A phenylalanine marks this binding site, its oily ring set in a loop between a positive arginine and a negative aspartate. It belongs to the target, Group-specific protein from Exiguobacterium, of which the sequence below may be a single domain. Everything said here about structures and binding comes from computational prediction, with nothing measured.

Target: MKLYIASRFDHTLTVRWLRDELRLRGHDLTYDWTMNDRAEDPEALRNIGLSEFEAVQQADAFVLVLPAGKSSHVELGVALATNRPIYLCMPDATYFTGPLASTFYHIGRTTPCFGTKEEWLTQIIADRSPEEQLTS

Starting binder, a 90-residue miniprotein: SLMAKMDELIDIMEELENQGLNEDVEYLHTVLSEILSVLEGDAPPLSDEEIDQRIREAEARGEAVKSDPLRRRAYEILIEILEELRRQNQ

Modelled complex:
């Protein structure tokens, strides 16, 4: 399966960990933004934006690691509009129903995943690939 | 710049994680995440006292690992970020 993982840049290590664990299981990302160079000029920004916009639409599943930034929420909007399965990865439910929660977390094909990154990965795999379930 | 310091910190955190120094990585990420939430308007600004507390904590951690240049550098960068945040409160 091909996934897109969106988050804020402080979650870079978590996103890379999820990428590597997914690759070990025969999956991959449609785009890995954690490997981008920092871009500030309009042409570089446009090229990155086009790549990310296309990659969300091509994904079999969209993953959002919360808390996330405004660009990640634009990507969530793209995933919602294209009816992608969406996994909302959060430490706990305060991100899902609390003051930081978006109304858009509660529409479409969204699934909240709570806990640690290991628990998120287990829940995503169990939902998308039941025969590939992680061993404890 | 502030963003450049944050980029350098992320790179060091990856190396620390590769070395199995997960307690340091978790702490550094916790403070960085807090700072970003403030800068993005998702959390209220930290008071000068709250920033000073984080600086003191980072100084104590850096002193405890001063013989390890990589960990010492990580805490130095975090302090520089916190000091810049405090200056912006002026």
């Amino acid at each position: 399966m091909k996934l897109y993982i969106a988050s804020r840049f402080d979650h870079t290590l978590t996103v890379r960990w999820l990428r590597d664990e997914l690759r070990l299981r025969g999956h991959d990302l449609t785009y890995d933004w954690t490997m981008n160079d920092r871009a500030e000029d309009p042409e570089a920004l446009r090229n990155i934006g086009l790549s990310e916009f296309e990659a969300v639409q091509q994904a079999d599943a969209f993953v959002l690691v919360l808390p996330a930034g405004k660009s990640s929420h634009v990507e969530l909007g793209v995933a919602l509009a294209t009816n992608r399965p969406i996994y909302l990865c959060m430490p706990d439910a305060t991100y899902f129903t609390g003051p930081l929660a978006s109304t858009f977390y509660h529409i479409g094909r969204t699934t909240p995943c709570f806990g640690t990154k290991e628990e998120w990965l287990t829940q995503i795999i169990a939902d998308r690939s039941p025969e590939e379930q992680l061993t404890s | 710049s502030l963003m450049a310091k944050m980029d350098e910190l992320i790179d060091i955190m990856e190396e620390l994680e590769n070395q199995g120094l997960n307690e340091d990585v978790e702490y550094l990420h916790t403070v960085l995440s807090e700072i970003l939430s403030v800068l993005e308007g998702d959390a209220p600004p930290l008071s000068d006292e709250e920033i000073d507390q984080r600086i003191r904590e980072a100084e104590a951690r850096g002193e405890a690992v001063k013989s390890d240049p990589l960990r010492r550098r990580a805490y130095e960068i975090l302090i520089e970020i916190l000091e810049e945040l405090r200056r912006q409160n002026q």

The binder's first helix meets target Phe9, Thr12, Leu13, Arg16, Arg38 and Lys117, while its second lies against the target loop of Arg8, Phe9 and Asp10. Each mutant is built on and compared with the working design, the best so far.

## Mutant 1: position 17

Arginine in place of Glu17, in the binder's first helix, is predicted to be very harmful. The glutamate forms a salt bridge with target Lys117, whereas the mutant cannot be placed on the target with confidence. Repulsion between two positive side chains is a plausible cause, though without a reliable pose it remains a guess. Glu17 stays.

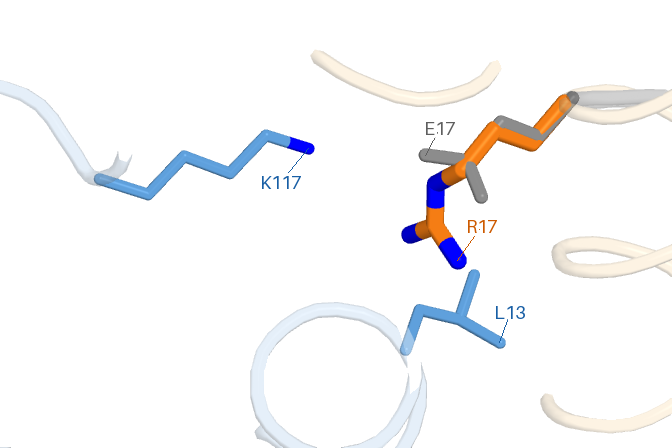
Arginine in place of Glu17, overlaid on the earlier pose near target Leu13 and Lys117, with the old side chain gray, the new one orange and target residues blue. In every panel, a dashed line is a polar contact in that particular model; a bond that most other predictions lack is treated as absent in the text.

## Mutant 2: position 40

Arginine in place of Glu40, in the binder's second helix, brings a large predicted loss. The glutamate rests against target Arg8, so the change would put like charges side by side. Again no trustworthy pose emerges to confirm that reading, and the working design is unchanged.

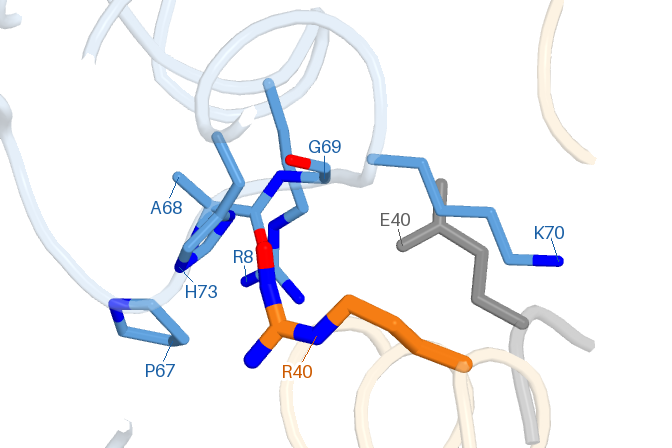
Arginine in place of Glu40, with target Arg8, Gly69 and Lys70.

## Mutant 3: position 7

Lysine in place of Asp7, in the binder's first helix, is predicted to be helpful. This is surprising, since a salt bridge to target Arg38 gives way to contact with target Phe9 and a like charge near target Arg16.

The compensation may lie elsewhere. Binder Asp11 now pairs with Arg16, binder Glu40 hydrogen bonds to the backbone of target Lys70, and binder Ser1 bonds to the target's own Glu40. Binder Glu17 loses its bridge, which is evidently dispensable, and binder His29 loses a hydrogen bond to target Asp10. Lys7 is carried forward.

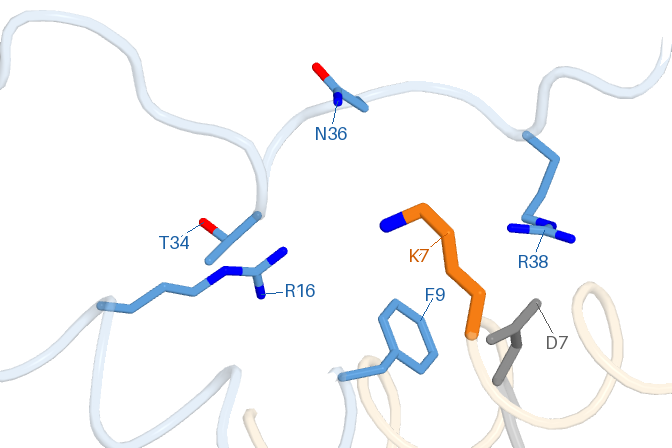
Lysine in place of Asp7, with target Phe9, Arg16 and Arg38.

## Mutant 4: position 36

With valine in place of Leu36, in the binder's second helix, the predicted gain is large. Leucine touches target Arg8, Phe9 and Asp10; the shorter valine keeps only Arg8 and Asp10.

A smaller nonpolar group may let the binder settle more comfortably against this loop. Binder Asp42 gains a salt bridge to Arg8, and binder Lys7 and Ile10 reach target Met35 and Leu13, respectively. Binder Ser33 gives up its bond to Arg8, and His29 its packing against Asp10. Val36 joins the working design.

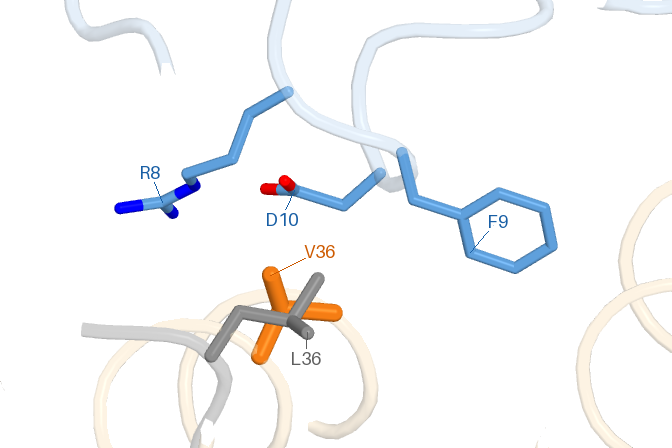
Valine in place of Leu36, with target Arg8, Phe9 and Asp10.

## Mutant 5: position 13

Phenylalanine in place of Met13, in the binder's first helix, is predicted to destabilize the complex greatly. Either side chain only grazes target Leu13, but three other contacts vanish: binder Met3 with target Arg38, Lys7 with target Met35, and Ile10 with target Leu13. The rigid ring may shift the helix where flexible methionine fits easily. Met13 is kept.

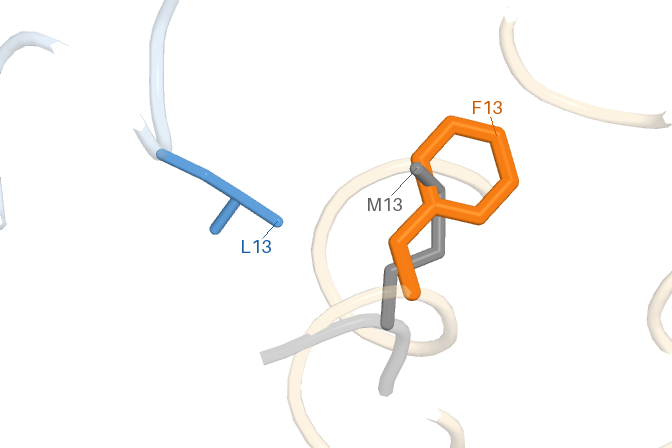
Phenylalanine in place of Met13, beside target Leu13.

## Mutant 6: position 40

The mutant with alanine in place of binder Glu40 is far inferior by the score. By now the glutamate lies against target Arg8 and Gly69 and makes hydrogen bonds with target Lys70, through its own backbone and to the lysine's. Alanine holds no lasting contact, presumably lacking both reach and a polar tip. Binder Val36 picks up target Phe9, but Lys7 leaves target Met35. Glu40 stays.

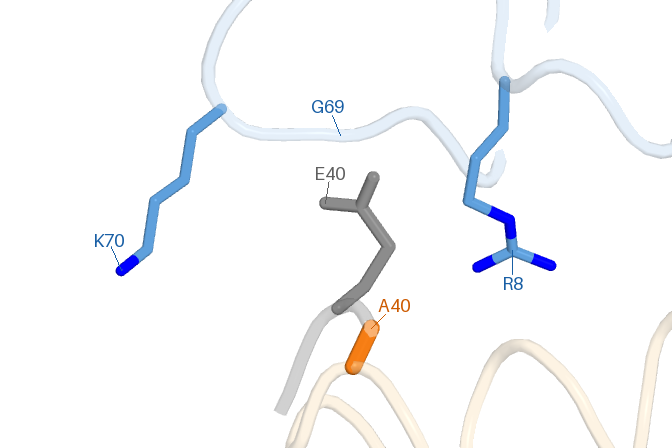
Alanine in place of Glu40, with target Arg8, Gly69 and Lys70.

## Mutant 7: position 42

Glutamate in place of Asp42, in the loop after the binder's second helix, is predicted to be harmful. Both acids form the salt bridge to target Arg8, yet binder Lys7 loses touch with target Met35 and Arg38. Fitting an extra methylene into the same bridge may nudge the whole binder, although the contacts do not show how. Asp42 is retained.

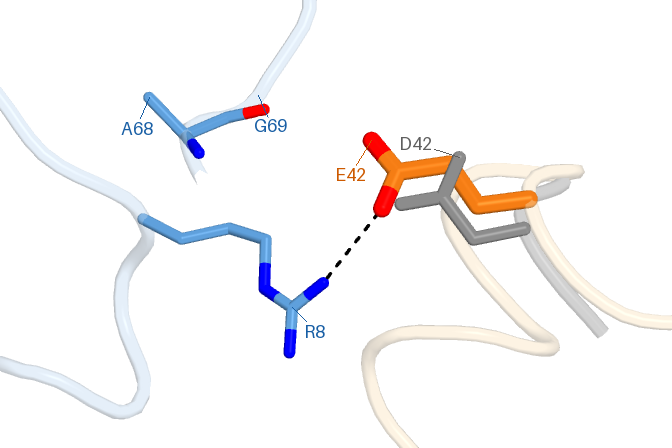
Glutamate in place of Asp42, with target Arg8, Ala68 and Gly69.

## Mutant 8: position 4

Arginine in place of Ala4, early in the binder's first helix, is predicted to stabilize the complex. Alanine scarcely reaches target Arg38. Arginine lies along it and hydrogen bonds to the backbone of target Asp37, so length and a hydrogen-bonding tip seem to outweigh the shared positive charge. Contact with target Glu40 also passes from binder Ser1 to Met3. Arg4 is adopted.

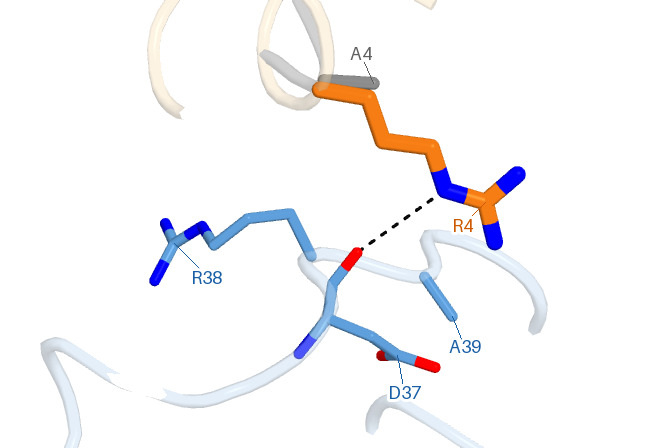
Arginine in place of Ala4, with target Asp37, Arg38 and Ala39.

## Mutant 9: positions 36 and 40

Serine in place of Val36 and asparagine in place of Glu40, both in the binder's second helix, together give a large predicted loss. Serine keeps valine's contacts and adds a hydrogen bond to target Asp10. Asparagine still touches target Arg8 but loses target Gly69 and Lys70. Binder Arg4 also lets go of target Asp37.

Losing the Lys70 bonds is a reasonable suspect, given the alanine mutant, but the two changes cannot be judged separately. Neither is kept.

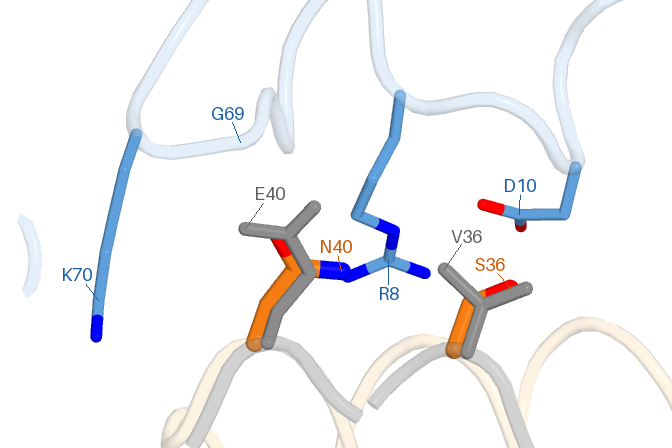
Serine in place of Val36 and asparagine in place of Glu40, with target Arg8, Asp10, Gly69 and Lys70.

## Mutant 10: positions 10 and 29

Phenylalanine in place of Ile10, in the binder's first helix, combined with glutamine in place of His29, in its second, is superior by the score. The ring keeps isoleucine's contacts with target Phe9 and Thr12 and trades target Leu13 for Asp10. Glutamine preserves histidine's hydrogen bond to the Asp10 backbone.

Binder Met13 now leans on Leu13, while binder Glu14 comes near the like-charged target Asp20 and binder Glu40 slips off target Gly69. Fuller packing could explain the gain, but neither change can claim it alone. Both go forward.

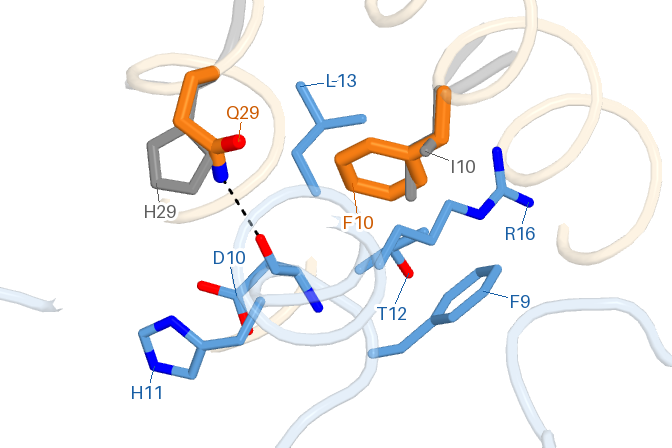
Phenylalanine in place of Ile10 and glutamine in place of His29, with target Phe9, Asp10, Thr12 and Leu13.

## Mutant 11: position 6

Valine in place of Met6, in the binder's first helix, is a predicted loss. Both residues touch target Phe9, but the neighbors rearrange: binder Lys7 moves onto that ring, and binder Phe10 leaves it for target Leu13. Binder Glu40 also loses its bonds to target Lys70. Methionine's length may hold the packing around Phe9 in register, and it stays.

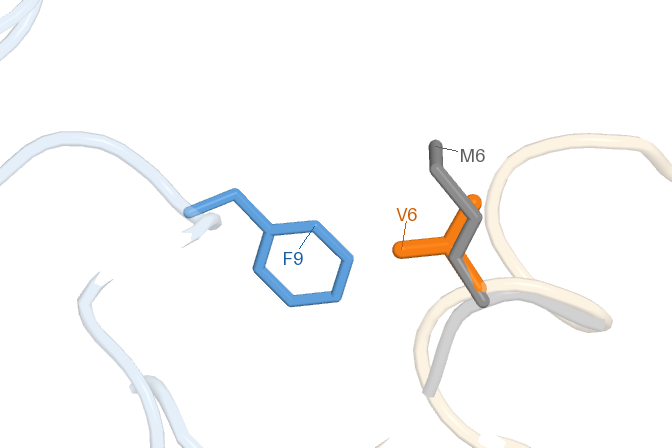
Valine in place of Met6, beside target Phe9.

## Mutant 12: positions 4 and 7

Serine in place of Arg4 together with histidine in place of Lys7, both in the binder's first helix, is predicted to be very harmful. Serine retains none of arginine's hold on target Asp37 and Arg38. Histidine escapes the like charge of target Arg16, but exchanges target Met35 and Arg38 for contact with target Asn36 and a bond to its backbone. Both positions thus abandon Arg38, which may explain the result, though their shares are unknown. Arg4 and Lys7 remain.

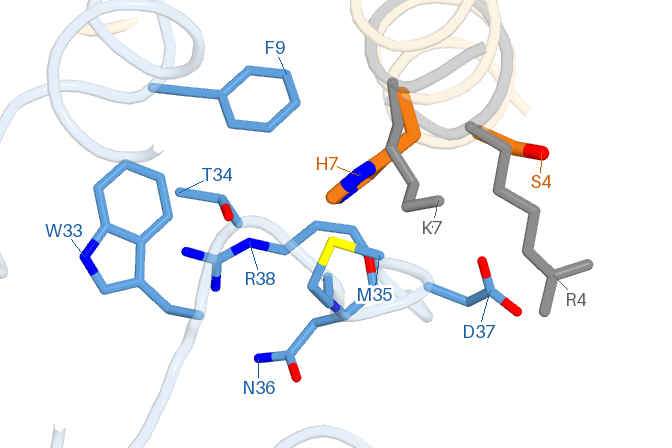
Serine in place of Arg4 and histidine in place of Lys7, with target Met35, Asn36, Asp37 and Arg38.

## Mutant 13: position 13

Phenylalanine in place of binder Met13, now alongside Phe10, is far inferior by the score. This time both old and new side chains sit firmly against target Leu13, and only binder Glu14's contact with that leucine disappears. So small a difference does not explain the size of the loss, but the ring has now fared badly in two settings. Methionine is kept.

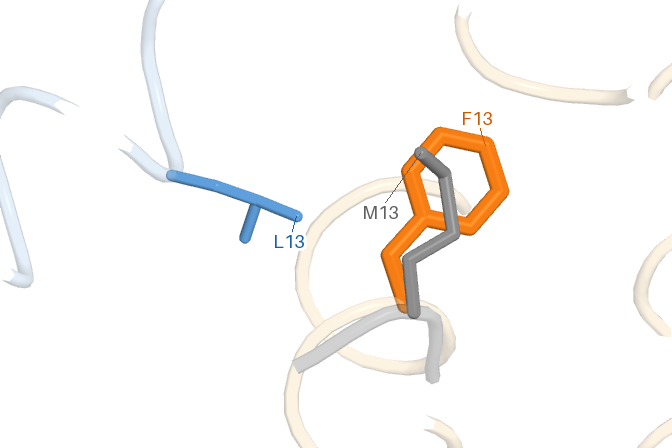
Phenylalanine in place of Met13, next to target Leu13.

## Mutant 14: position 7

Tyrosine in place of binder Lys7 is predicted to destabilize the complex severely. It removes the like charge near target Arg16, keeps target Arg38 and gains target Phe9, all of which looks attractive. However, it loses target Met35, and binder Met3 comes away from Arg38. A slender, flexible chain may suit this space better than a broad ring. Lys7 stays.

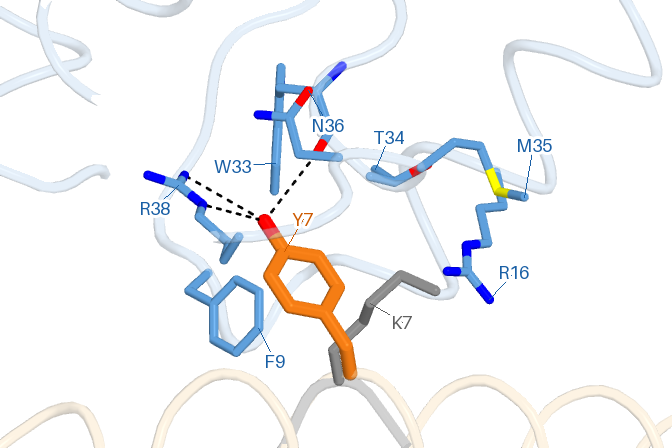
Tyrosine in place of Lys7, with target Phe9, Arg16, Met35 and Arg38.

## Mutant 15: position 40

Leucine in place of binder Glu40 is predicted to be harmful. It still rests on target Arg8, but its hydrocarbon side chain cannot hydrogen bond, and the links to target Lys70 are gone. Binder Val36 also loses Arg8, while Phe10 gains target Leu13. Packing alone appears insufficient here, so glutamate is retained.

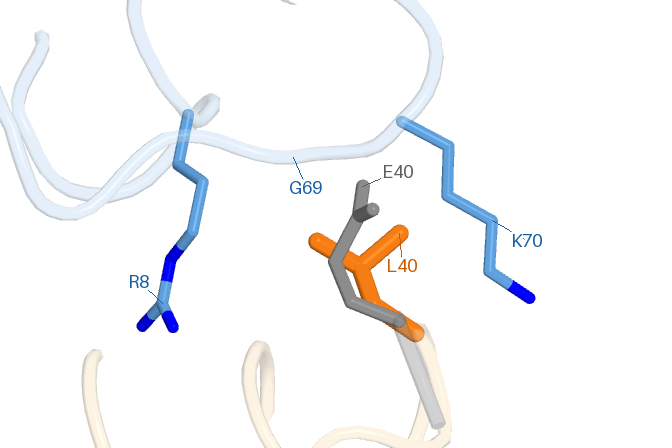
Leucine in place of Glu40, with target Arg8, Gly69 and Lys70.

## Mutant 16: position 40

Arginine in place of binder Glu40, tried on the present working design, gives a predicted loss. This time there is a pose to read: arginine lies against target Arg8 but makes no bonds with target Lys70, and binder Phe10 again picks up target Leu13. An acid probably suits these two basic neighbors better. Glu40 remains.

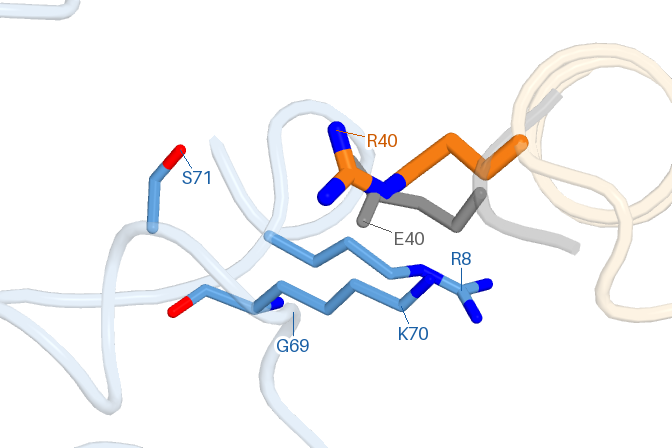
Arginine in place of Glu40, with target Arg8, Gly69, Lys70 and Ser71.

## Mutant 17: position 11

With valine in place of Asp11, in the binder's first helix, the predicted loss is large. The salt bridge to target Arg16 disappears, and valine finds no stable partner. Binder Lys7 also withdraws from target Arg16, Met35 and Arg38. The aspartate may both anchor the helix and offset the repulsion between Lys7 and Arg16. It is kept.

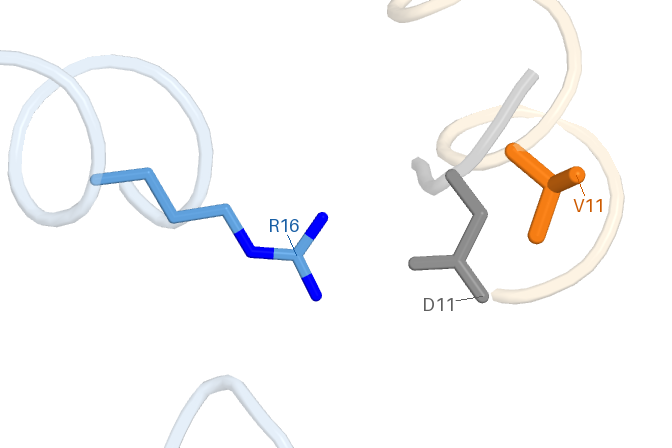
Valine in place of Asp11, beside target Arg16.

## The resulting design

The best design overall is mutant 10, which carries Arg4, Lys7, Phe10, Gln29 and Val36. It is far superior to the starting binder by the score, and its interface is predicted with confidence.

Final binder: SLMRKMKELFDIMEELENQGLNEDVEYLQTVLSEIVSVLEGDAPPLSDEEIDQRIREAEARGEAVKSDPLRRRAYEILIEILEELRRQNQ

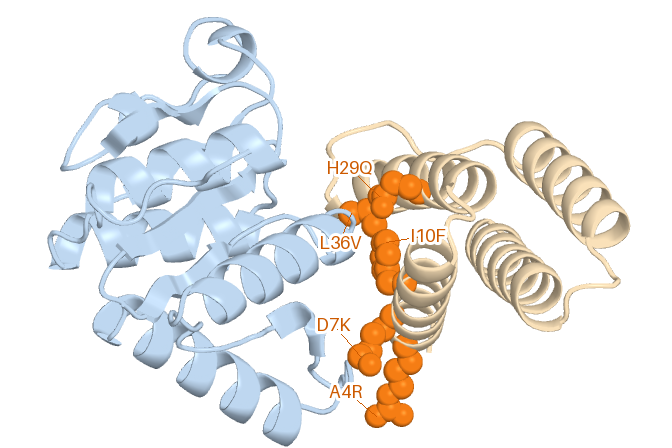
The whole final complex, with the target pale blue, the binder pale orange and side chains that differ from the start as orange spheres.

## What this target wants

The predictions favor nonpolar packing around target Phe9 and Leu13, bordered by well-placed charges. On the binder's first helix, Met3, Met6 and Phe10 gather around Phe9, and Met13 covers Leu13. Long, flexible Arg4 and Lys7 reach the target loop around Arg38, while Asp11 and Glu14 pair with target Arg16.

On the second helix, the predictions favor compact valine at position 36, with Gln29 and Ser33 bonding to target Asp10 and Ser37 to target Arg8. Glutamate at binder position 40, which bonds to target Lys70, outranks every replacement tried, and aspartate at 42 is preferred for the bridge to Arg8. Phe10 and Gln29 are supported only as a pair.

The changes to avoid, on these predictions, are rings at binder positions 7 and 13, valine at 6, a longer acid at 42, arginine at 17, and loss of the acid at 11 or 40.